# Shaping a minibinder for Legionella IcmL-like protein

The target, an IcmL-like protein from Legionella: MNKKYFCCMLFLSLYFSSIAHSFGDSYVTDWTQKTLIETLSASYFDTPQDVALVRKKYSQAAWEPMSAFFNKELKMIDKQKLVIHPKPLTEPKITNLTDCISDQCWRVNQSFNIPELHMNIDFSLLVVSASPSGDSPFLIQSVNMNVHHY

The starting binder, 71 residues long: PAWWPEADEPLSAGDVDPNDPNLMLVAVDDDYMFLYDLKTKKSYYVKKASFASDEAFEEVVRRVQARSEAQ

Folding the sequences together gives this model.
């Protein structure tokens, strides 16, 4: 076998190992990113039904403080007829699980740019498994944000 | 501040009890810490400028956040 092809096979083996290591984590991080994009993709034409679908992915303890924090921005979106296009700045990543009581929770961090509102937000979310009979595999139990206006 | 809810004046460093179990750290921006009281459903902004230093402000943020996450 040519030595050049042998080296390529070794590199593919290393890549396969990295992918296998991430399999369990990718479901929750992909879900979290999708949920954050849905949450942040606010527009003046959102219906109460549109909002209700997103809210179901949050606990009351997560949704209420977050919506209170964004209250002024939501009013501005409605008044100025804005459509928000959030842009991920980082990949979603699971970090240390020191605040979890069970094996079924994850701390997920991800940063976004919201150009229409001139802000960057660093999210830190506590994500938990949801009921198997529910509409969603996960639930956001808590939300923390570092907000940077520019 | 433009994003502050139409409510009472912002709080100062001395007005915050970092050990209050009902206060949630929701957000931090350049000028404020945003707290939400889960029991009363009231929001509070605490002025960063009212702390003795940026380090003093960040220490209170860390304490409130650590307690909130331990629950």
């Amino acid at each position: 076998m040519n030595k050049k092809y042998f080296c390529c096979m070794l590199f593919l083996s290393l890549y396969f190992s990295s992918i296998a290591h991430s399999f369990g984590d990718s479901y929750v991080t992909d879900w979290t990113q999708k949920t954050l994009i849905e949450t942040l993709s606010a527009s003046y034409f959102d219906t109460p039904q549109d909002v209700a679908l997103v809210r179901k992915k949050y606990s009351q303890a997560a949704w209420e403080p977050m919506s209170a924090f964004f209250n002024k921005e939501l009013k501005m979106i409605d008044k100025q007829k804005l459509v928000i296009h959030p842009k991920p700045l980082t990949e979603p990543k699971i970090t240390n699980l020191t605040d979890c009581i069970s094996d079924q929770c994850w701390r997920v961090n991800q940063s976004f740019n919201i150009p229409e509102l001139h802000m960057n937000i660093d999210f830190s979310l506590l994500v938990v498994s949801a009921s198997p009979s529910g509409d969603s595999p996960f639930l956001i139990q808590s939300v923390n944000m570092n907000v940077h206006h520019y | 501040p433009a994003w502050w809810p139409e409510a009472d004046e912002p709080l100062s460093a001395g007005d915050v009890d970092p050990n209050d179990p009902n206060l949630m750290l929701v957000a931090v921006d350049d000028d404020y810490m945003f707290l939400y009281d889960l029991k009363t459903k009231k929001s509070y902004y605490v002025k960063k400028a009212s702390f003795a230093s940026d380090e003093a402000f960040e220490e209170v943020v860390r304490r409130v956040q650590a307690r909130s996450e331990a629950q």

The site combines a helical surface, including target E64, P65 and F69, with a strand around target M145. Binder V26 and V28 pair with that strand through backbone hydrogen bonds, while binder F34 and Y36 rest on the helical surface. Nothing here is measured: every structure and outcome is a computational prediction.

## D30→E + Y36→R

What do a longer acid and an arginine do?

The candidate ranks far worse than the start. Binder E30 gains hydrogen bonds to target H149, and binder R36 forms a salt bridge with target E64 while still touching P65. These apparent gains leave the result unexplained.

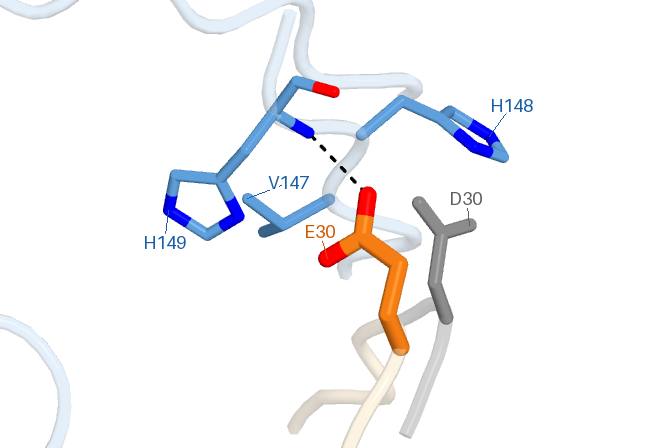
D30→E beside target V147, H148 and H149, with the old side chain gray, the new orange and target residues blue. These views use one predicted model apiece and draw its polar contacts as dashes; a bond that most other predictions lack is treated as absent in the text.

## D30→Y + L38→W

How do two added aromatic rings fare?

They are computed to be highly unfavorable. Binder W38 lies against target A61 and P65, where leucine only grazed A61, but binder Y30 loses aspartate's light contact with target H148 and H149. Either substitution could be responsible.

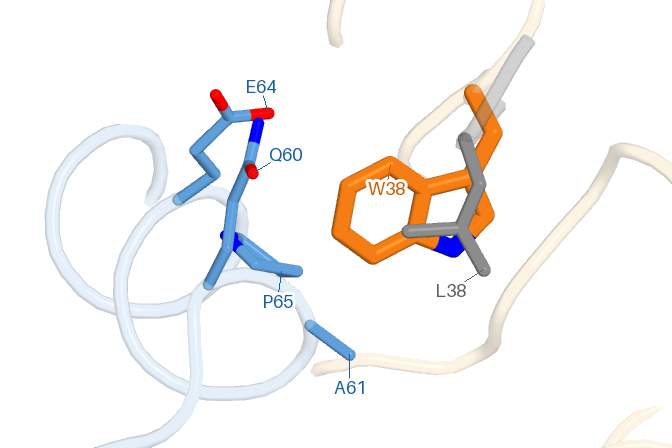
L38→W near target Q60, A61, E64 and P65.

## W3→E + P5→L + Y36→M + K41→H

What follows from changing both the N-terminal loop and the strands?

A much weaker binder is expected, and no reliable placement emerges. The candidate gives up binder W3's ring against target F69 and binder Y36's hydrogen bond to target E64, though no single substitution can be blamed.

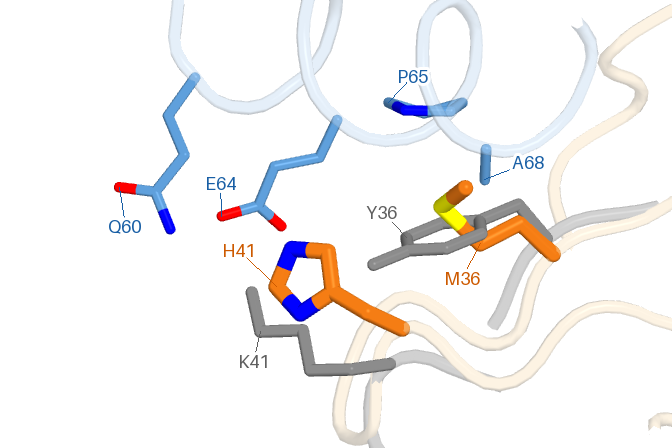
Y36→M + K41→H laid onto the earlier pose, near target Q60, E64, P65 and A68.

## P1→A + K41→R

Does arginine differ from lysine here, alongside a new first residue?

The pair ranks better and becomes the running best. Binder K41 only brushed target Q60 and E64, whereas R41 hydrogen-bonds to Q60 and forms a salt bridge with E64. Position 1 has no lasting contact either way, so arginine's broad, hydrogen-bonding tip is the likelier cause, though it is not tested alone.

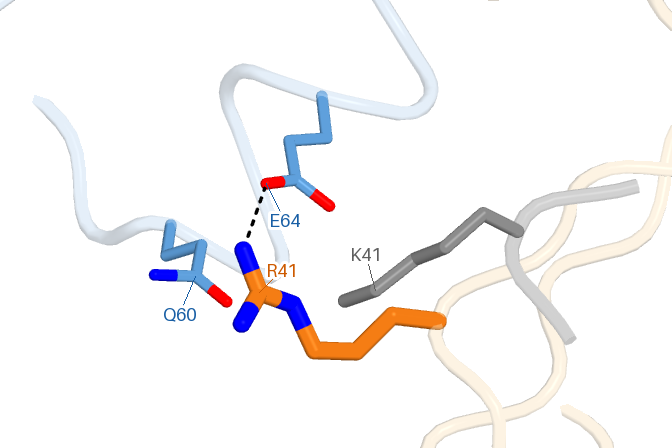
K41→R with target Q60 and E64.

## Q65→N + A70→G

What happens with smaller side chains in the binder's helix?

The change is computed to be unfavorable. Binder N65 gains a hydrogen bond to target N144, and binder G70 just reaches target D99. The contacts show no loss, but both new residues suit helices less well, which may matter.

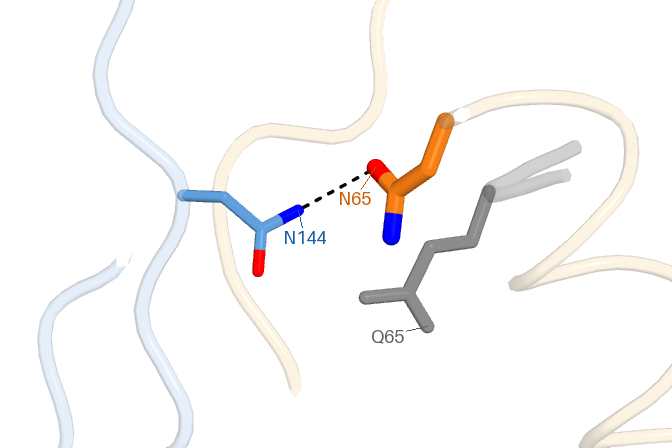
Q65→N beside target N144.

## A1→Y + W4→R + D30→Y + L38→Y

How does the interface take three tyrosines and an arginine?

This candidate ranks far below the running best, and the binder shifts position. Binder R4 abandons tryptophan's contact with target L74 and K75, while binder Y30 loses aspartate's hydrogen bond to the target H149 backbone. Binder Y38 gains contact with target A61 and P65, but binder R41 lets go of target Q60.

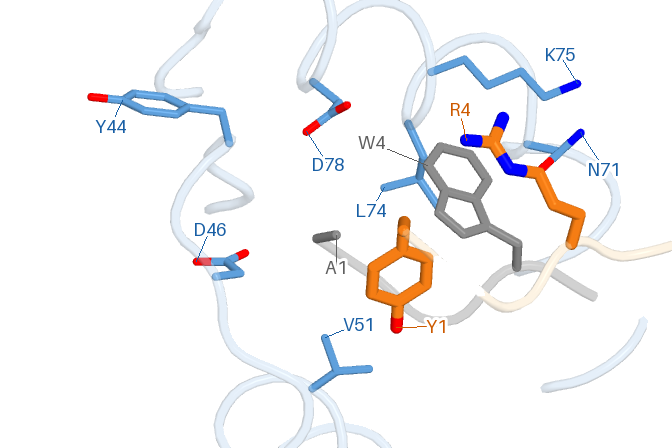
W4→R + A1→Y amid target Y44, D46, V51, L74 and K75.

## M24→R + D30→T

What about arginine in the first strand, with threonine in the following loop?

The result is expected to be a weaker binder, in an altered pose. Binder R24, like methionine, only skims target A61 and P65. Binder T30 drops the hydrogen bond to target H149. Every replacement of D30 has accompanied a decline, though always alongside other substitutions.

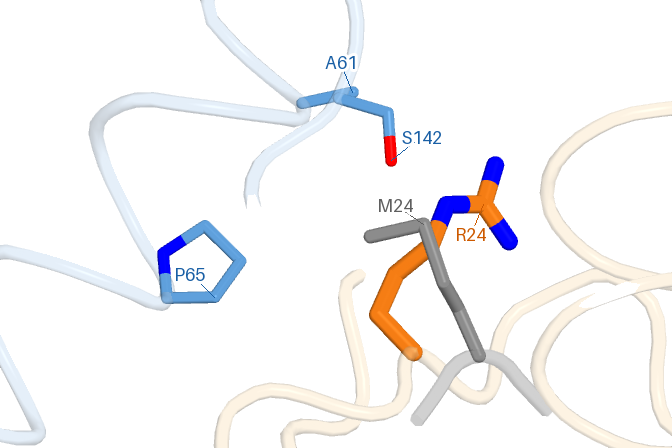
M24→R near target A61, P65 and S142.

## W3→E + D8→P

How do glutamate and proline behave in the N-terminal loop?

They are computed to be strongly favorable, and both carry forward. Binder W3 was by now only grazing target V51 and L74, and E3 has no stable contact. Binder P8 sits on target A68 as aspartate did, perhaps stiffening the loop and better matching that nonpolar spot. Binder A7 gains contact with target N71, and binder D30 with target H148. W3→E also appeared in a poorly ranked candidate, so its context seems to matter.

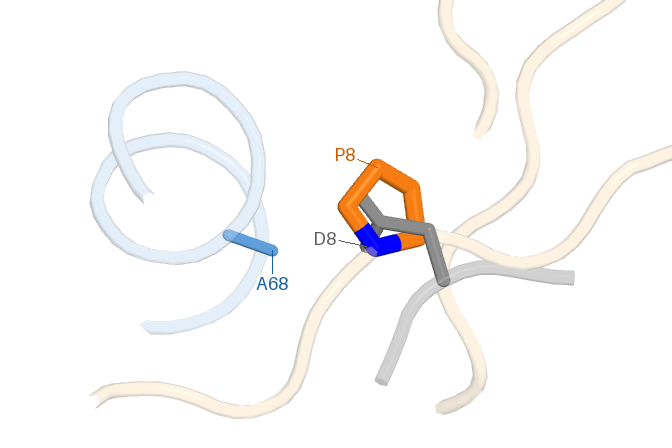
D8→P against target A68.

## A1→G + A27→M

What comes of trimming the tip and enlarging a strand residue?

The ranking is much worse. Binder M27 keeps alanine's contacts with target F69 and M145 and adds V147, but binder D30 loses its hydrogen bond to target H148. Methionine may crowd the paired strands, although the flexible binder G1, with even less contact than alanine, could contribute.

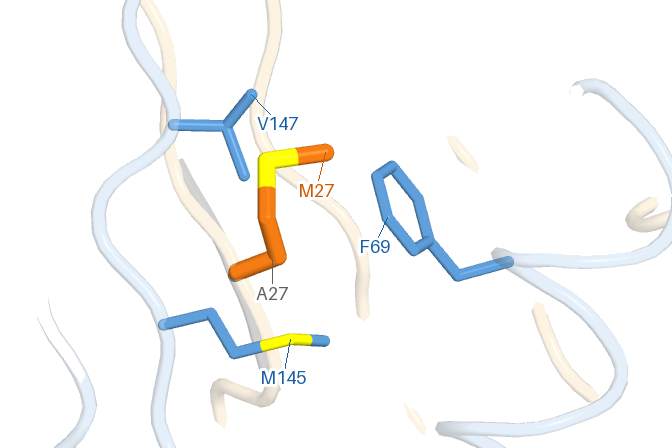
A27→M among target F69, M145 and V147.

## D29→F + F34→V

What if one phenylalanine is added and another removed?

Predicted binding is far weaker, with no dependable pose. Binder D29 had rested on target V147, and binder F34 on target F69. Valine is probably too short to replace that ring contact, but its effect is not isolated.

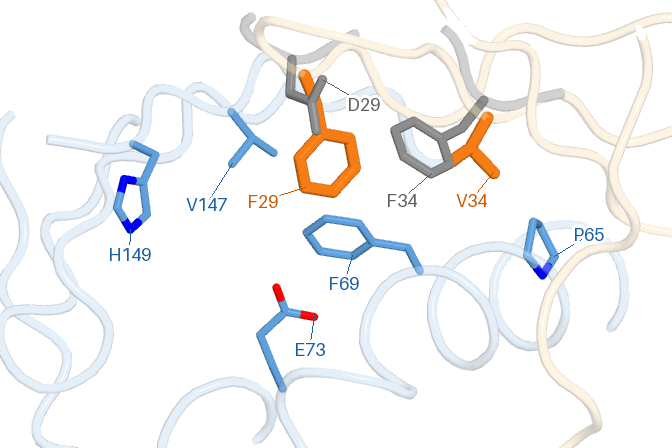
D29→F + F34→V near target P65, F69, E73, V147 and H149.

## A2→L + W4→P + P5→G + L25→Q

How does a rewritten N-terminus fare with a polar strand residue?

This candidate is expected to be a stronger binder and is the new running best. Binder L2 settles among target T39, W63, F70 and L74, a largely hydrophobic patch that alanine left unused. Binder P4 retains contact with target L74, G5 adds a backbone hydrogen bond to target S67, and binder A1 now bonds to the backbone of target E38 and T39. Binder Q25 keeps its backbone bond to target N144. Anchoring the loop plausibly explains the gain, with credit belonging to the set.

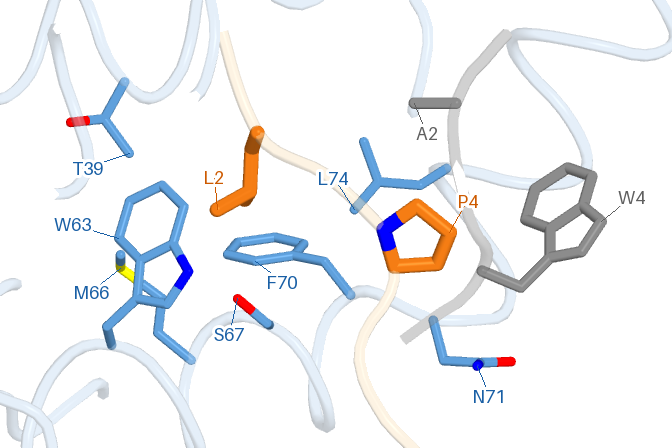
A2→L + W4→P, with the old binder laid onto the new pose, near target T39, W63, F70 and L74.

## L2→I + A7→R + E69→R + Q71→H

What do an isomer swap and added basic residues change?

The ranking is essentially unchanged, so none is kept. Binder I2 uses much the same patch, trading target F70 for M66 and S67. Binder R69 keeps its backbone bond to target R107 despite the like charges, while binder R7 and H71 remain peripheral.

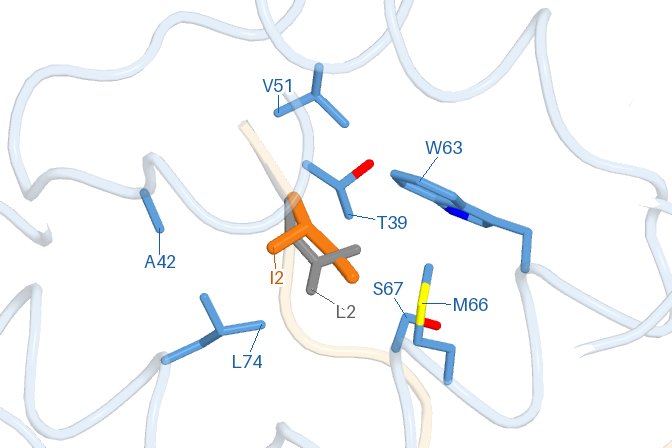
L2→I among target T39, W63, M66, S67 and L74.

## A7→R + Q25→K

And with lysine on the pairing strand?

The pair is computed to be about neutral and is not carried forward. Binder K25 adds hydrogen bonds to target N144 and N146, while binder D29 loses its packing against target H149. Binder R7 again only grazes target N71. Extra hydrogen bonds need not improve a design.

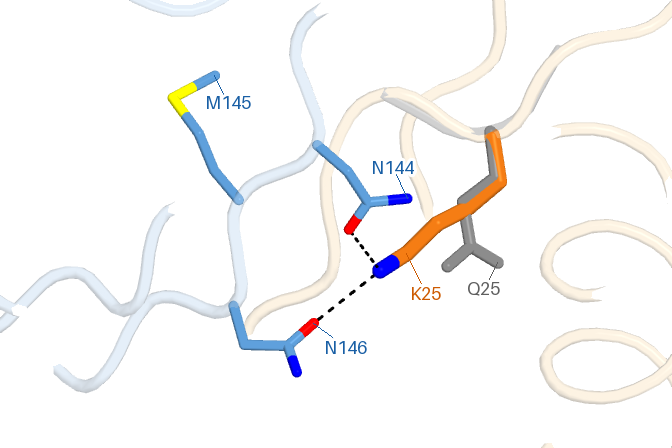
Q25→K beside target N144, M145 and N146.

## A1→Y + D29→M

How do bulkier residues do at the tip and after the first strand?

A far weaker binder is predicted. Binder Y1 lacks alanine's backbone bonds to target E38 and T39, and binder L2 slips off target T39 and L74, suggesting a loosened anchor. Binder M29 reaches target F69 and E73 but gives up the hydrogen bond to H149.

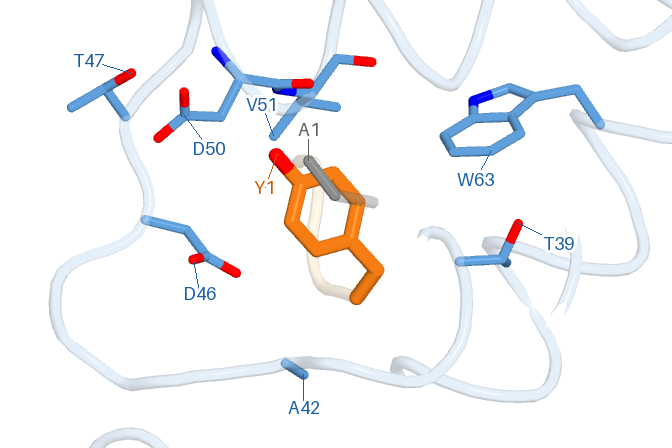
A1→Y, with the old binder laid onto the new pose, near target T39, D46, D50 and V51.

## L2→A + P8→D + Q25→K + F34→Q

What happens when two starting residues return alongside two polar substitutions?

The candidate ranks far worse and cannot be placed reliably. It removes binder L2 from its hydrophobic patch, the proline from target A68, and the ring from target F69. Q25→K was tolerated earlier, so the other substitutions are likelier causes.

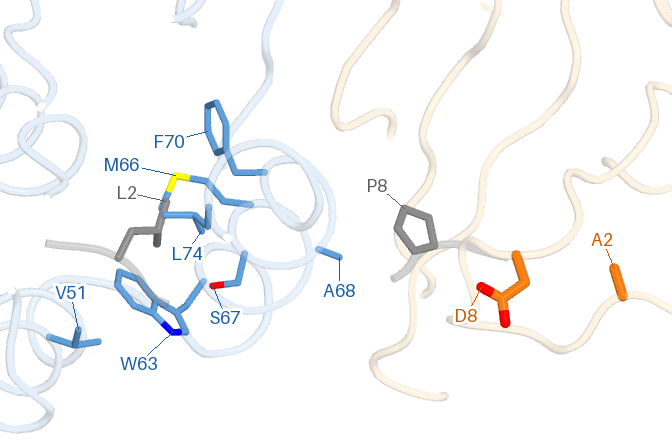
L2→A + P8→D laid onto the earlier pose, near target W63, A68, F70 and L74.

## F34→M + Y36→G

What do methionine and glycine do in the second strand?

They are computed to be very unfavorable, and the pose moves. Binder F34 had covered target F69, and binder Y36 target A61, E64 and P65. Neither replacement holds a contact, and binder R41 loses its bonds to target Q60 and E64. The rings probably help seat the whole strand surface.

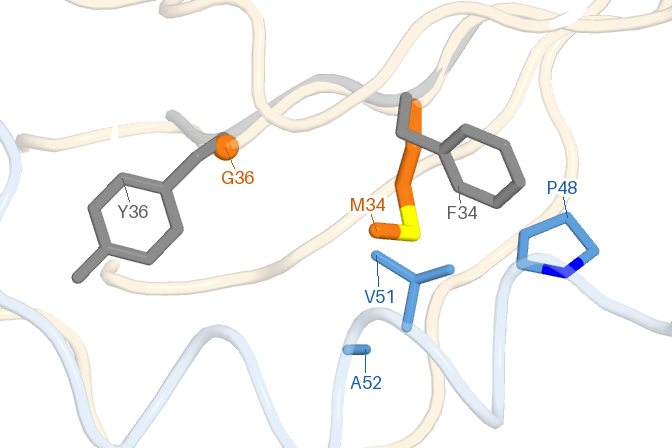
F34→M + Y36→G, with the old binder laid onto the new pose, near target P48, V51 and A52.

## The overall best design

The best design combines P1→A, A2→L, W3→E, W4→P, P5→G, D8→P, L25→Q and K41→R. It ranks far better than the start, with a confidently predicted interface.

Its sequence: ALEPGEAPEPLSAGDVDPNDPNLMQVAVDDDYMFLYDLKTRKSYYVKKASFASDEAFEEVVRRVQARSEAQ

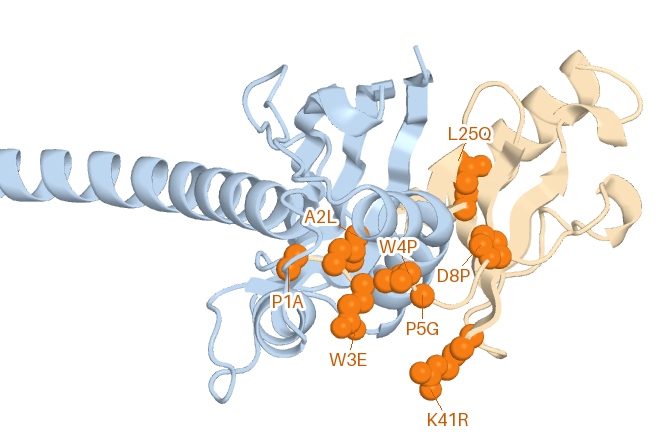
The final complex, with the target pale blue, the binder pale orange and side chains that differ from the start as orange spheres.

## What this target wants

The predictions favor backbone pairing of binder V26 and V28 with target M145 and V147, with a small A27 between them. They also favor aromatic binder residues on the helical surface, F34 on target F69 and Y36 on target P65 and E64, supported by binder R41 bonding to target Q60 and E64.

In the binder's N-terminal loop, they favor alanine at 1, leucine or isoleucine at 2 against target W63 and L74, glycine at 5, and prolines at 4 and 8. Binder positions 7 and 25 appear more forgiving.

Candidates fare poorly when they replace binder F34, Y36, D29 or D30, or add bulk at binder positions 1, 27 or 38. Since substitutions always come in groups, these preferences are inferences.